# Reshaping an antibody against a LuxR-type helix-turn-helix protein

Our target is an HTH luxR-type domain-containing protein from Streptosporangiaceae, possibly just one domain of it: MVDALRALFEALWARATPLRYPPGAVQVLRLASQGLCDETISRVLNLSVRTVRTRSAEAMSELGVQSRFQAGVEATRRGWL

Our starting binder is an antibody Fv: VH: QVQLQQSGPELVRPGASVKMSCKASGYTFDEYNMHWVKQRPGQALEWIGMIEADSGSATLNQKFRGKATLNVDKSSNTAYMQLSSLTSEDSAVYYCARGGLGLAYWGQGTTLTVSS VL: DIQMTQSPASLSASVGETVTITCRASENVNKWLTWYQQKQGKSPQLLVYNANNLAEGVPSRFSGSGSGTQFSLKINSLQPEDFGGYFCQHFQRYPLTFGGGTKLEVK

Folding the sequences together gives this model.
Amino acid sequence: MVDALRALFEALWARATPLRYPPGAVQVLRLASQGLCDETISRVLNLSVRTVRTRSAEAMSELGVQSRFQAGVEATRRGWL
Amino acid sequence: QVQLQQSGPELVRPGASVKMSCKASGYTFDEYNMHWVKQRPGQALEWIGMIEADSGSATLNQKFRGKATLNVDKSSNTAYMQLSSLTSEDSAVYYCARGGLGLAYWGQGTTLTVSS
Amino acid sequence: DIQMTQSPASLSASVGETVTITCRASENVNKWLTWYQQKQGKSPQLLVYNANNLAEGVPSRFSGSGSGTQFSLKINSLQPEDFGGYFCQHFQRYPLTFGGGTKLEVK
Repeated sequence: MVDALRALFEALWARATPLRYPPGAVQVLRLASQGLCDETISRVLNLSVRTVRTRSAEAMSELGVQSRFQAGVEATRRGWL
Repeated sequence: QVQLQQSGPELVRPGASVKMSCKASGYTFDEYNMHWVKQRPGQALEWIGMIEADSGSATLNQKFRGKATLNVDKSSNTAYMQLSSLTSEDSAVYYCARGGLGLAYWGQGTTLTVSS
Repeated sequence: DIQMTQSPASLSASVGETVTITCRASENVNKWLTWYQQKQGKSPQLLVYNANNLAEGVPSRFSGSGSGTQFSLKINSLQPEDFGGYFCQHFQRYPLTFGGGTKLEVK
């Protein structure tokens, strides 16, 4: 596996991701930004609640924020949402 | 490529129990919920329940409480459903389905025939 | 439990016709509604998720619409492979429930 290619892909993805191709973490974040709780996101995406929380944390880490409010603002600014 | 391979058909007598399996491949097994669905010939689908593959926590349709038991084995990427106290009403095709956007991936079905 | 009432139960149509199948929920399910196709003897296949999004590989002659309690699946210009069973299902809350189904038969 080429770690440099993976890192480049993820960086490009984070900056200008079109809404039609969200990564799993961005999809969880989109629903969370609409006000859905983790249990509803779990049901709609058919993920375990733990996975929803993990992907939410991954999205916030990628955005460099520490709250869902900050994540919604930053994701919108980057065109993720 | 996501695949769900179910165990083969079962012919059992009333009062028995049966355990059927659903082996998953092509994805991270413990990230997704596994659903079980019943379909009697010529009839609508009935949701039996789902199990979280990471925790083993199951949610059952109340209609199937005491009838169905759901389990997973993370080491073999396999979900199991046991049906107990079988009657002719349990004769059906049983599907496992992995969630996603909708129930996007279905096993081929396991036919259960309960006959005296 | 949320009851899903699907109509018609059966429908006869010719190749090239346009048909519409409806699904009514007994309470609000927002947009969390899916449509499946099931050919005789086969597993269900996802057609539409979240009311109006086509699953990958589904022809554009299929379209879903609706929200809340009223939903429709439209099939434009029927093809021979479109005949079979159709089911709706919601993801609003457990238990998940399916519509009673629509059998689409060639006239």

The site centres on a target loop, Asn46 to Ser48, between a helix carrying Arg43, Val44 and Leu45 and another carrying Thr51 and Arg55. Binder residues are marked HC for heavy chain or LC for light chain, numbered sequentially along each; unmarked residues are the target's. Every structure and effect you'll meet is computed, and none is measured.

## Round 1: HC N33W, G99N and L101M

HC Asn33 hydrogen-bonds along the target loop, while HC Gly99 grazes Leu45 and Asn46, and HC Leu101 grazes Gln27 and Leu45. With all three changed, we'd expect weaker binding than the starting design's. No reliable pose emerges. Tryptophan may crowd the loop, but we can't separate the changes.

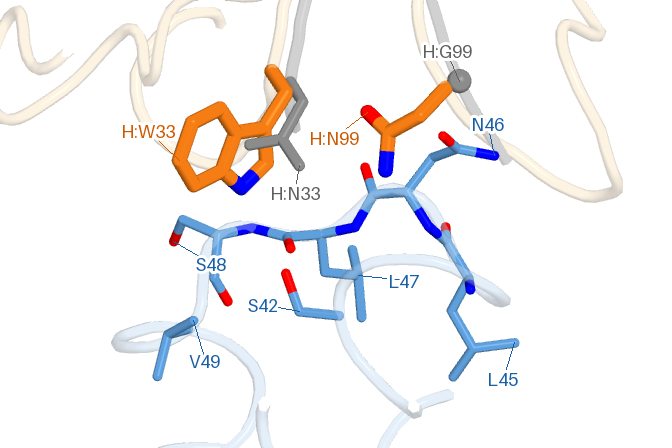
HC N33W and G99N overlaid on the earlier pose near Asn46 to Ser48, with old side chains gray, new ones orange and target residues blue. These views use one predicted model apiece and draw its polar contacts as dashes; the discussion ignores those that don't recur across predictions.

## Round 2: LC F91D

LC Phe91 rests against Asn46, its backbone hydrogen-bonding to Arg43. With aspartate here, predicted affinity comes out behind. The model can't place this variant confidently; perhaps the ring provides cover that a small, charged group cannot.

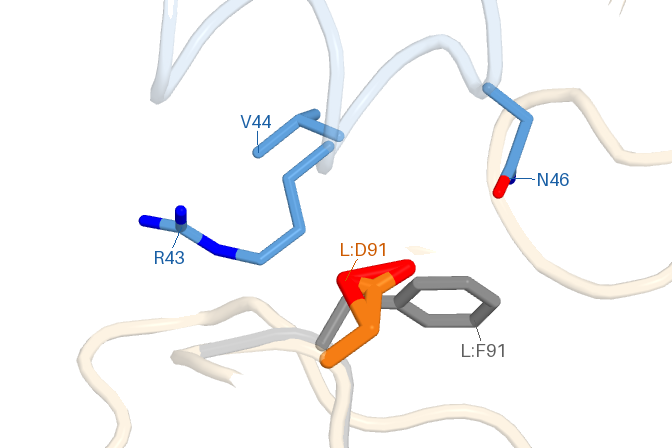
LC F91D overlaid on the earlier pose beside Arg43, Val44 and Asn46.

## Round 3: LC Q92S

Next door, LC Gln92 also offers Arg43 a backbone hydrogen bond. As I read the prediction, serine is a loss for binding. The pose is uncertain, and the old contact, which needs no particular side chain, doesn't explain why.

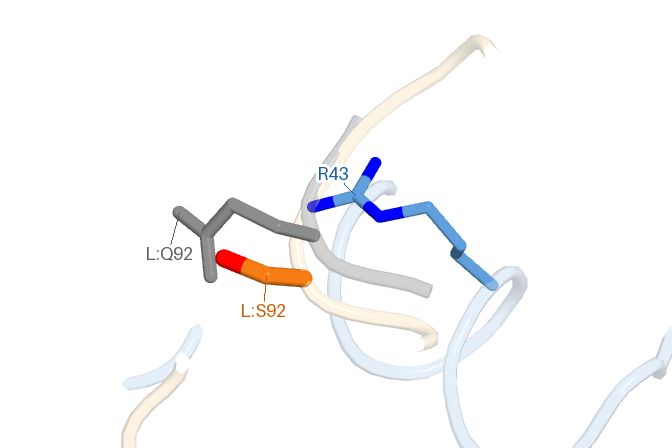
LC Q92S beside Arg43.

## Round 4: HC N33V, D54S and G102E

HC Asn33 holds the loop, HC Asp54 hydrogen-bonds to Ser48, and the HC Gly102 backbone bonds to Asn46. With these replaced, the binder is predicted to bind worse. There's no trustworthy pose, and any of the changes could disturb this polar network.

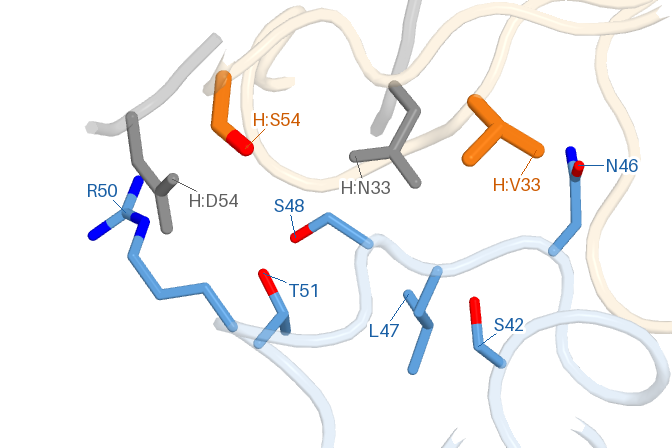
HC N33V and D54S near Asn46, Ser48 and Arg50.

## Round 5: HC G99P

HC Gly99 only brushes Leu45 and Asn46. Judged against the working design, still our original, the proline variant's modelled hold is looser. Its placement is unresolved. Proline restricts the backbone and lacks an amide hydrogen, either of which might matter so near Asn46.

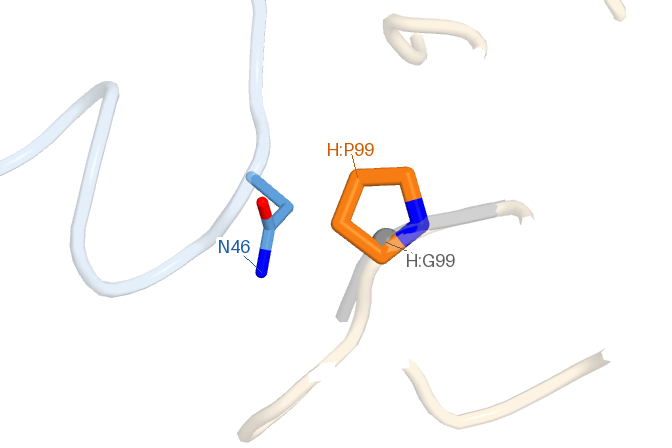
HC G99P overlaid on the earlier pose beside Asn46.

## Round 6: HC L101Y

HC Leu101 makes only glancing contact with Gln27 and Leu45. Tyrosine, placed here, shifts predicted binding favorably, and we carry it forward. It lies against Gln27, Val44 and Leu45, so the ring probably covers a largely nonpolar patch that leucine, in this setting, scarcely reaches.

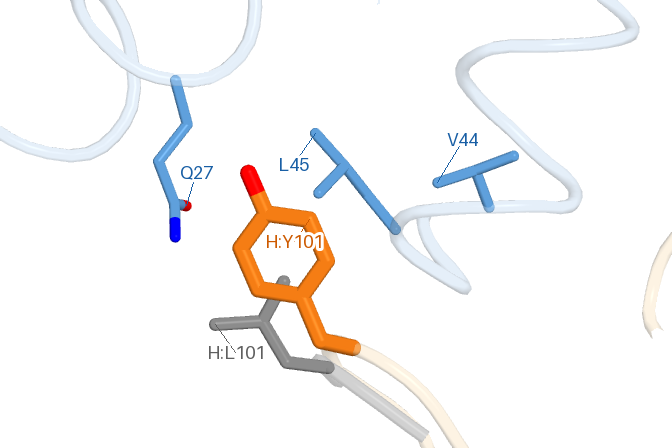
HC L101Y with Gln27, Val44 and Leu45.

## Round 7: HC E31Y

HC Glu31 forms a salt bridge with Arg55, leans on Thr51 and pairs backbones with Ser48. For E31Y, we'd expect far weaker binding than the working design's. No dependable pose comes back, but tyrosine cannot supply the negative charge, which suggests the salt bridge matters.

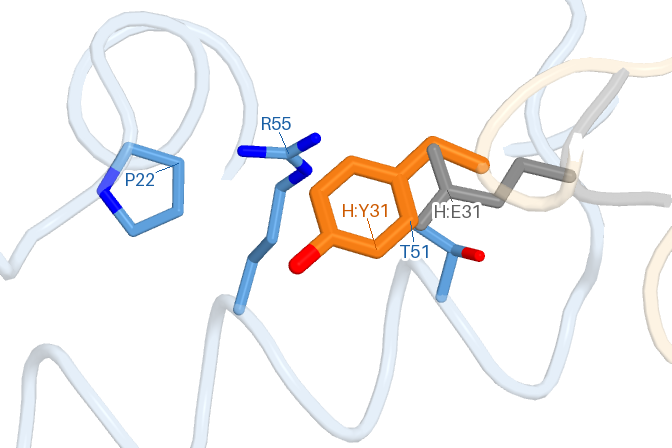
HC E31Y near Thr51 and Arg55.

## Round 8: LC F91D

We revisit this change with HC Tyr101 present, and with LC Phe91 bonding to Arg43 through its backbone. The variant's computed affinity falls behind the working design's. LC Asp91 keeps that bond but gains no salt bridge, so the ring is apparently surrendered for nothing.

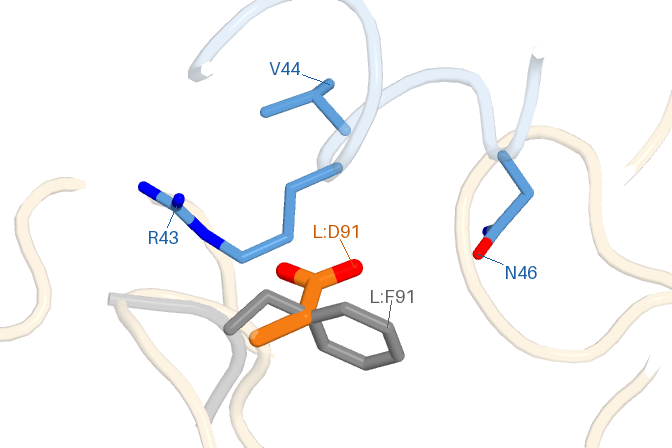
LC F91D with Arg43, Val44 and Asn46.

## Round 9: LC Q92G

LC Gln92 meets Arg43 through its backbone, and now we remove its side chain. I read Q92G as a predicted gain, and it joins the working design. The same bond remains, so contacts don't explain the gain. Since serine fared worse earlier, glycine's backbone freedom seems a likelier reason than smallness alone.

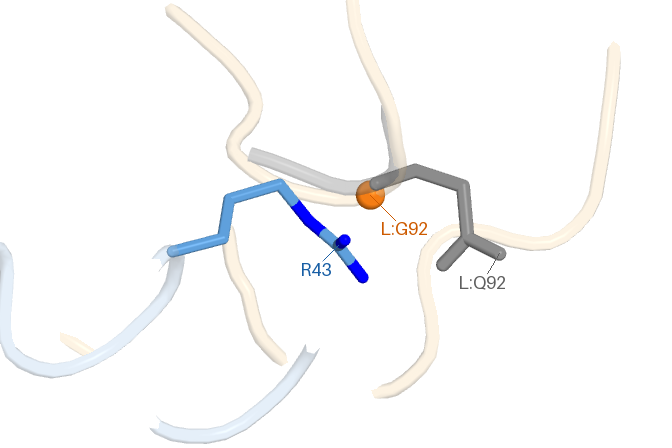
LC Q92G next to Arg43.

## Round 10: LC F91W

LC Phe91 now lies against Arg43 as well as bonding to it. With tryptophan, the binder is predicted to bind about the same, so phenylalanine stays. LC Trp91 keeps those contacts and reaches Asn46; elsewhere, HC Tyr101 picks up Val44 while HC Asp54 loses touch with Arg50. Either aromatic ring seems to serve.

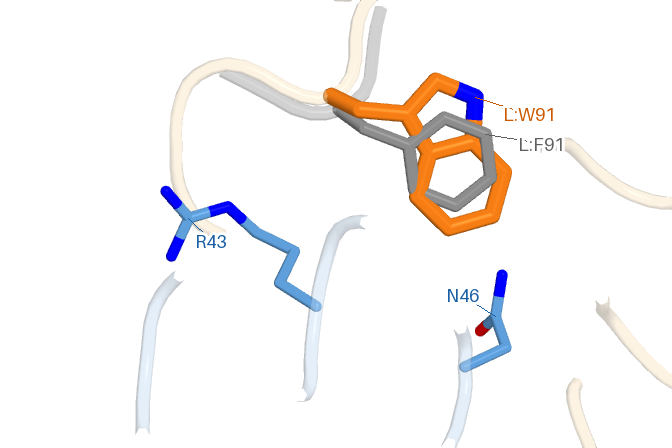
LC F91W with Arg43 and Asn46.

## Round 11: LC G92L

LC Gly92 supplies a backbone bond to Arg43. Against the working design, the leucine variant's predicted hold is much looser. The model settles on no convincing arrangement. Leucine may deny the backbone a shape that glycine allows.

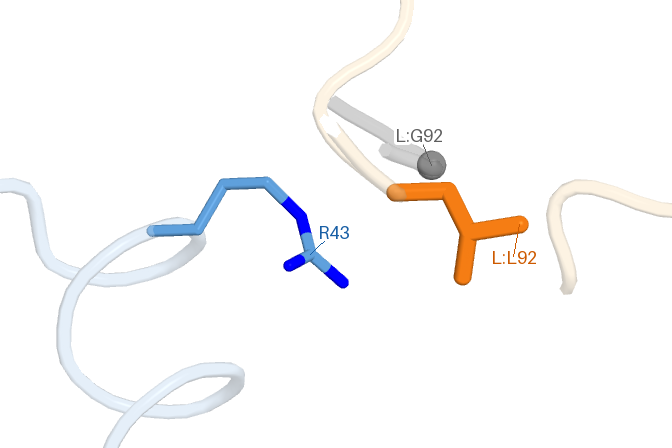
LC G92L overlaid on the earlier pose beside Arg43.

## Round 12: HC G99T

HC Gly99 just skims Asn46. Threonine here leaves predicted binding about where it was, and we keep glycine. The backbones of HC Thr99 and HC Asn33 gain bonds to Asn46, while those of HC Gly100 and HC Gly102 lose theirs. With smaller shifts around Arg43 and Val44, this looks like an even trade.

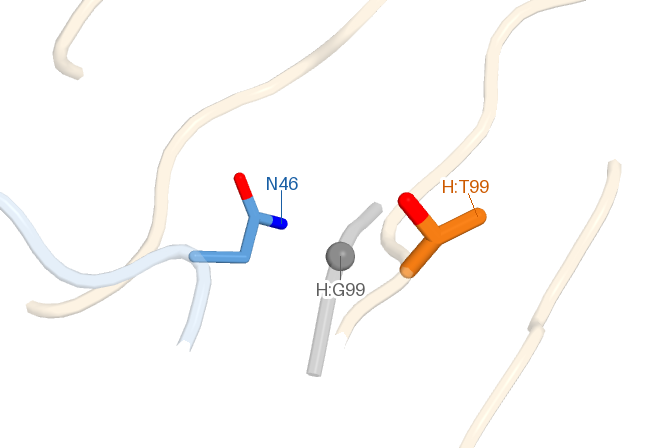
HC G99T beside Asn46.

## Round 13: HC Y32I, E52Y and Y101D

HC Tyr32 covers Leu47, HC Glu52 touches Ser48 and bonds to the Val49 backbone, and HC Tyr101 rests on Gln27 and Leu45. For this trio, we'd expect much weaker binding. HC Ile32 and HC Asp101 hardly reach their partners, and HC Tyr52 contacts Ser48 and Val49 without the hydrogen bond. Lost packing and lost bonding could both contribute.

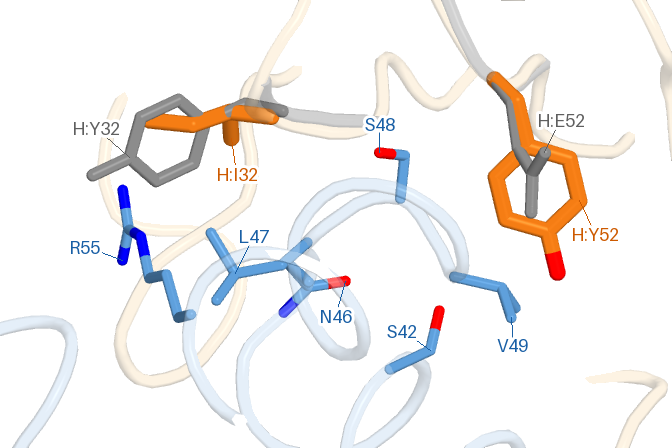
HC E52Y and Y32I near Leu47, Ser48 and Val49.

## Round 14: HC Y32K

Now we change only HC Tyr32, the partner of Leu47. Predicted affinity comes out behind the working design's. HC Lys32 still touches Leu47, but brings positive charge close to Arg55, so repulsion is a likely cost.

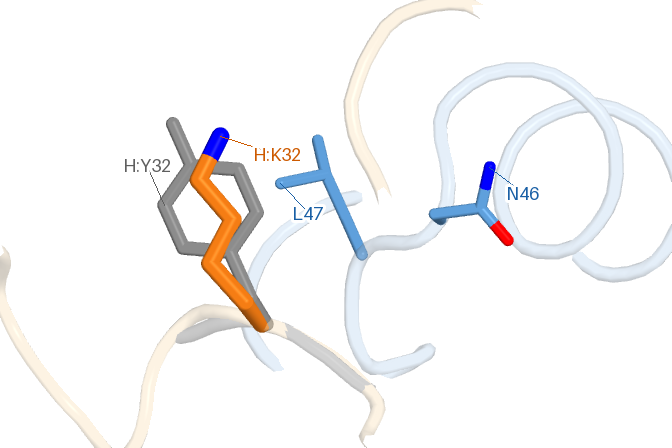
HC Y32K near Asn46 and Leu47, with the old binder overlaid on the new pose.

## Round 15: HC E52D, G99T and Y101L

HC Glu52 contacts Ser48 and the Val49 backbone, HC Gly99 skims Asn46, and HC Tyr101 covers Gln27 and Leu45. The way I see it, this combination is a predicted gain, and all three changes go forward.

HC Asp52 preserves glutamate's contacts with a shorter reach. HC Thr99 bonds to Asn46 through backbone and side chain, and HC Leu101 now nestles against Pro23, Gly24, Gln27 and Leu45. Nearby bonds reshuffle: HC Asn33 gains Ser42, and HC Asp30 bonds to Ser48 as HC Asn33 and HC Asp54 stop doing so. Threonine alone was neutral and leucine earlier trailed tyrosine, so the changes may work together, but none can claim the credit.

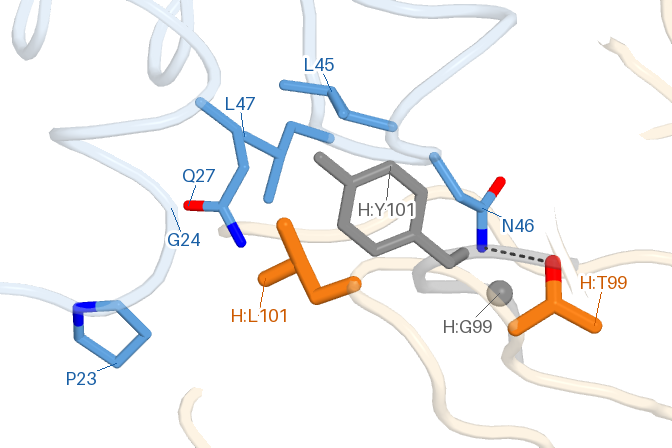
HC Y101L and G99T near Pro23, Gly24, Gln27, Leu45 and Asn46, with the old binder overlaid on the new pose.

## Round 16: HC R98N, HC G100N and LC G92R

HC Arg98 and HC Gly100 sit at the fringe of Asn46, and LC Gly92 bonds to Arg43. With these changes, the binder is expected to bind far worse. HC Asn98 gains a bond to Asn46, but LC Arg92 puts like charge beside Arg43, and HC Leu101 slips off Pro23 and Gly24. Those costs plausibly outweigh the new bond.

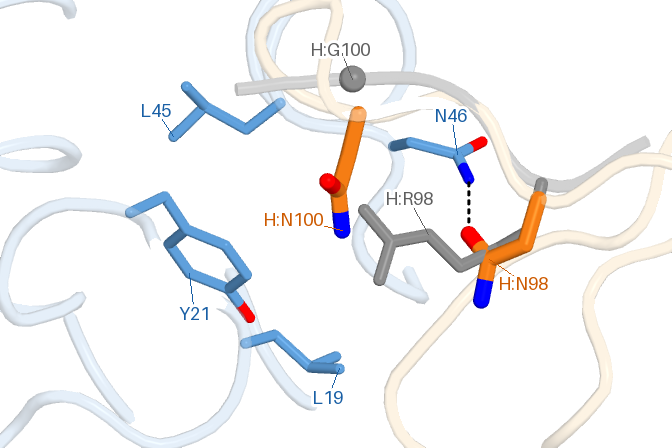
HC G100N and R98N near Leu45 and Asn46.

## Round 17: HC D30G, D54L and T99V

The HC Asp30 backbone bonds to Ser48, HC Asp54 now forms a salt bridge with Arg50, and HC Thr99 bonds to Asn46. Beside the working design, this variant's modelled grip is far looser. All those polar links vanish, though HC Leu54 still touches Arg50, and HC Leu101 loses Pro23 and Gly24. Valine mimics threonine's shape without its hydroxyl, so shape alone may not suffice, although the blame could lie with any change.

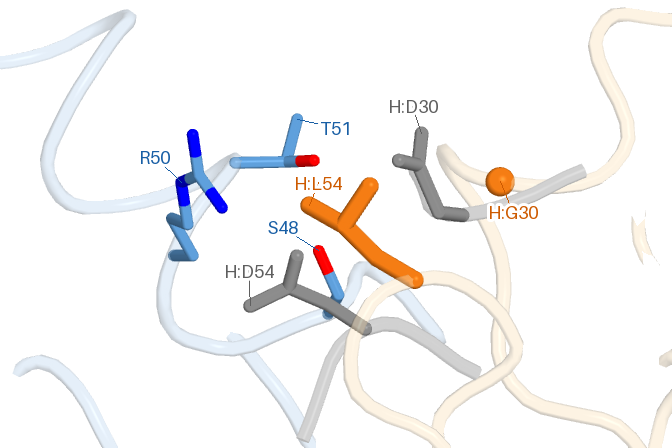
HC D54L and D30G near Ser48, Arg50 and Thr51.

## Round 18: HC L101K, LC G92I and LC L96Y

HC Leu101 occupies the patch from Pro23 to Leu45, LC Gly92 bonds to Arg43, and LC Leu96 leans on that arginine. Placed in the working design, these changes shift predicted binding sharply downward. The pose is too uncertain to read. Charge on a nonpolar patch and bulk around Arg43 are both possible causes.

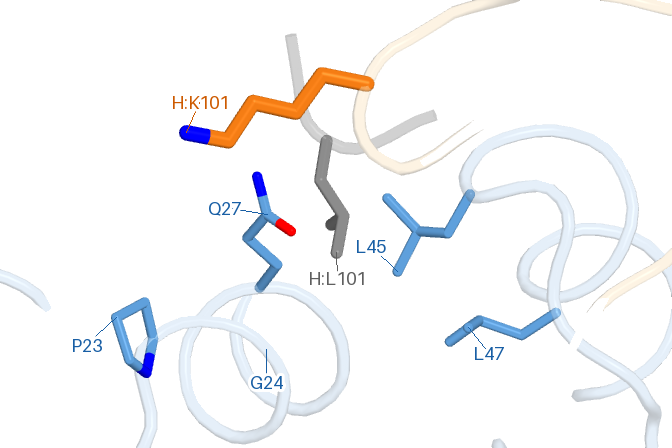
HC L101K near Pro23, Gly24, Gln27 and Leu45.

## What this target wants

The best design comes from round 15. It carries HC E52D, HC G99T and LC Q92G, with HC Leu101 restored, and is predicted to bind far better than the start, in a confidently modelled pose.

Here is its sequence: VH: QVQLQQSGPELVRPGASVKMSCKASGYTFDEYNMHWVKQRPGQALEWIGMIDADSGSATLNQKFRGKATLNVDKSSNTAYMQLSSLTSEDSAVYYCARTGLGLAYWGQGTTLTVSS VL: DIQMTQSPASLSASVGETVTITCRASENVNKWLTWYQQKQGKSPQLLVYNANNLAEGVPSRFSGSGSGTQFSLKINSLQPEDFGGYFCQHFGRYPLTFGGGTKLEVK

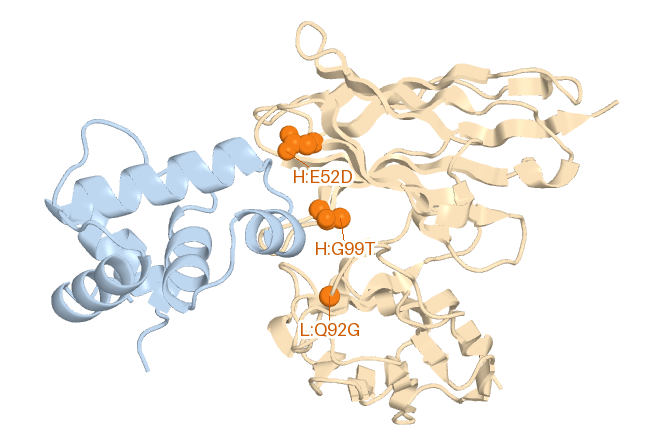
The final complex, target pale blue and binder pale orange, with side chains that differ from the start as orange spheres.

The predictions favor a polar centre, with HC Asn33, HC His35 and HC Thr99 hydrogen-bonding to Asn46, and HC Asp52 to the Val49 backbone. They favor acids facing the target's arginines: HC Glu31 at Arg55 and, less directly tested, HC Asp54 at Arg50.

Around that centre, they favor HC Tyr32 over Leu47, and leucine or tyrosine at HC 101 over Gln27 and Leu45, depending on its neighbours. At Arg43, they favor backbone bonds from an aromatic residue at LC 91 and glycine at LC 92, with LC Tyr94 and LC Leu96 alongside.

They disfavor losing the acid at HC 31, lysine at HC 32, proline at HC 99, aspartate at LC 91, and serine or leucine at LC 92. On the weaker evidence of combined changes, they also argue against replacing HC Asn33, putting charge at HC 101, or bringing positive charge near Arg43.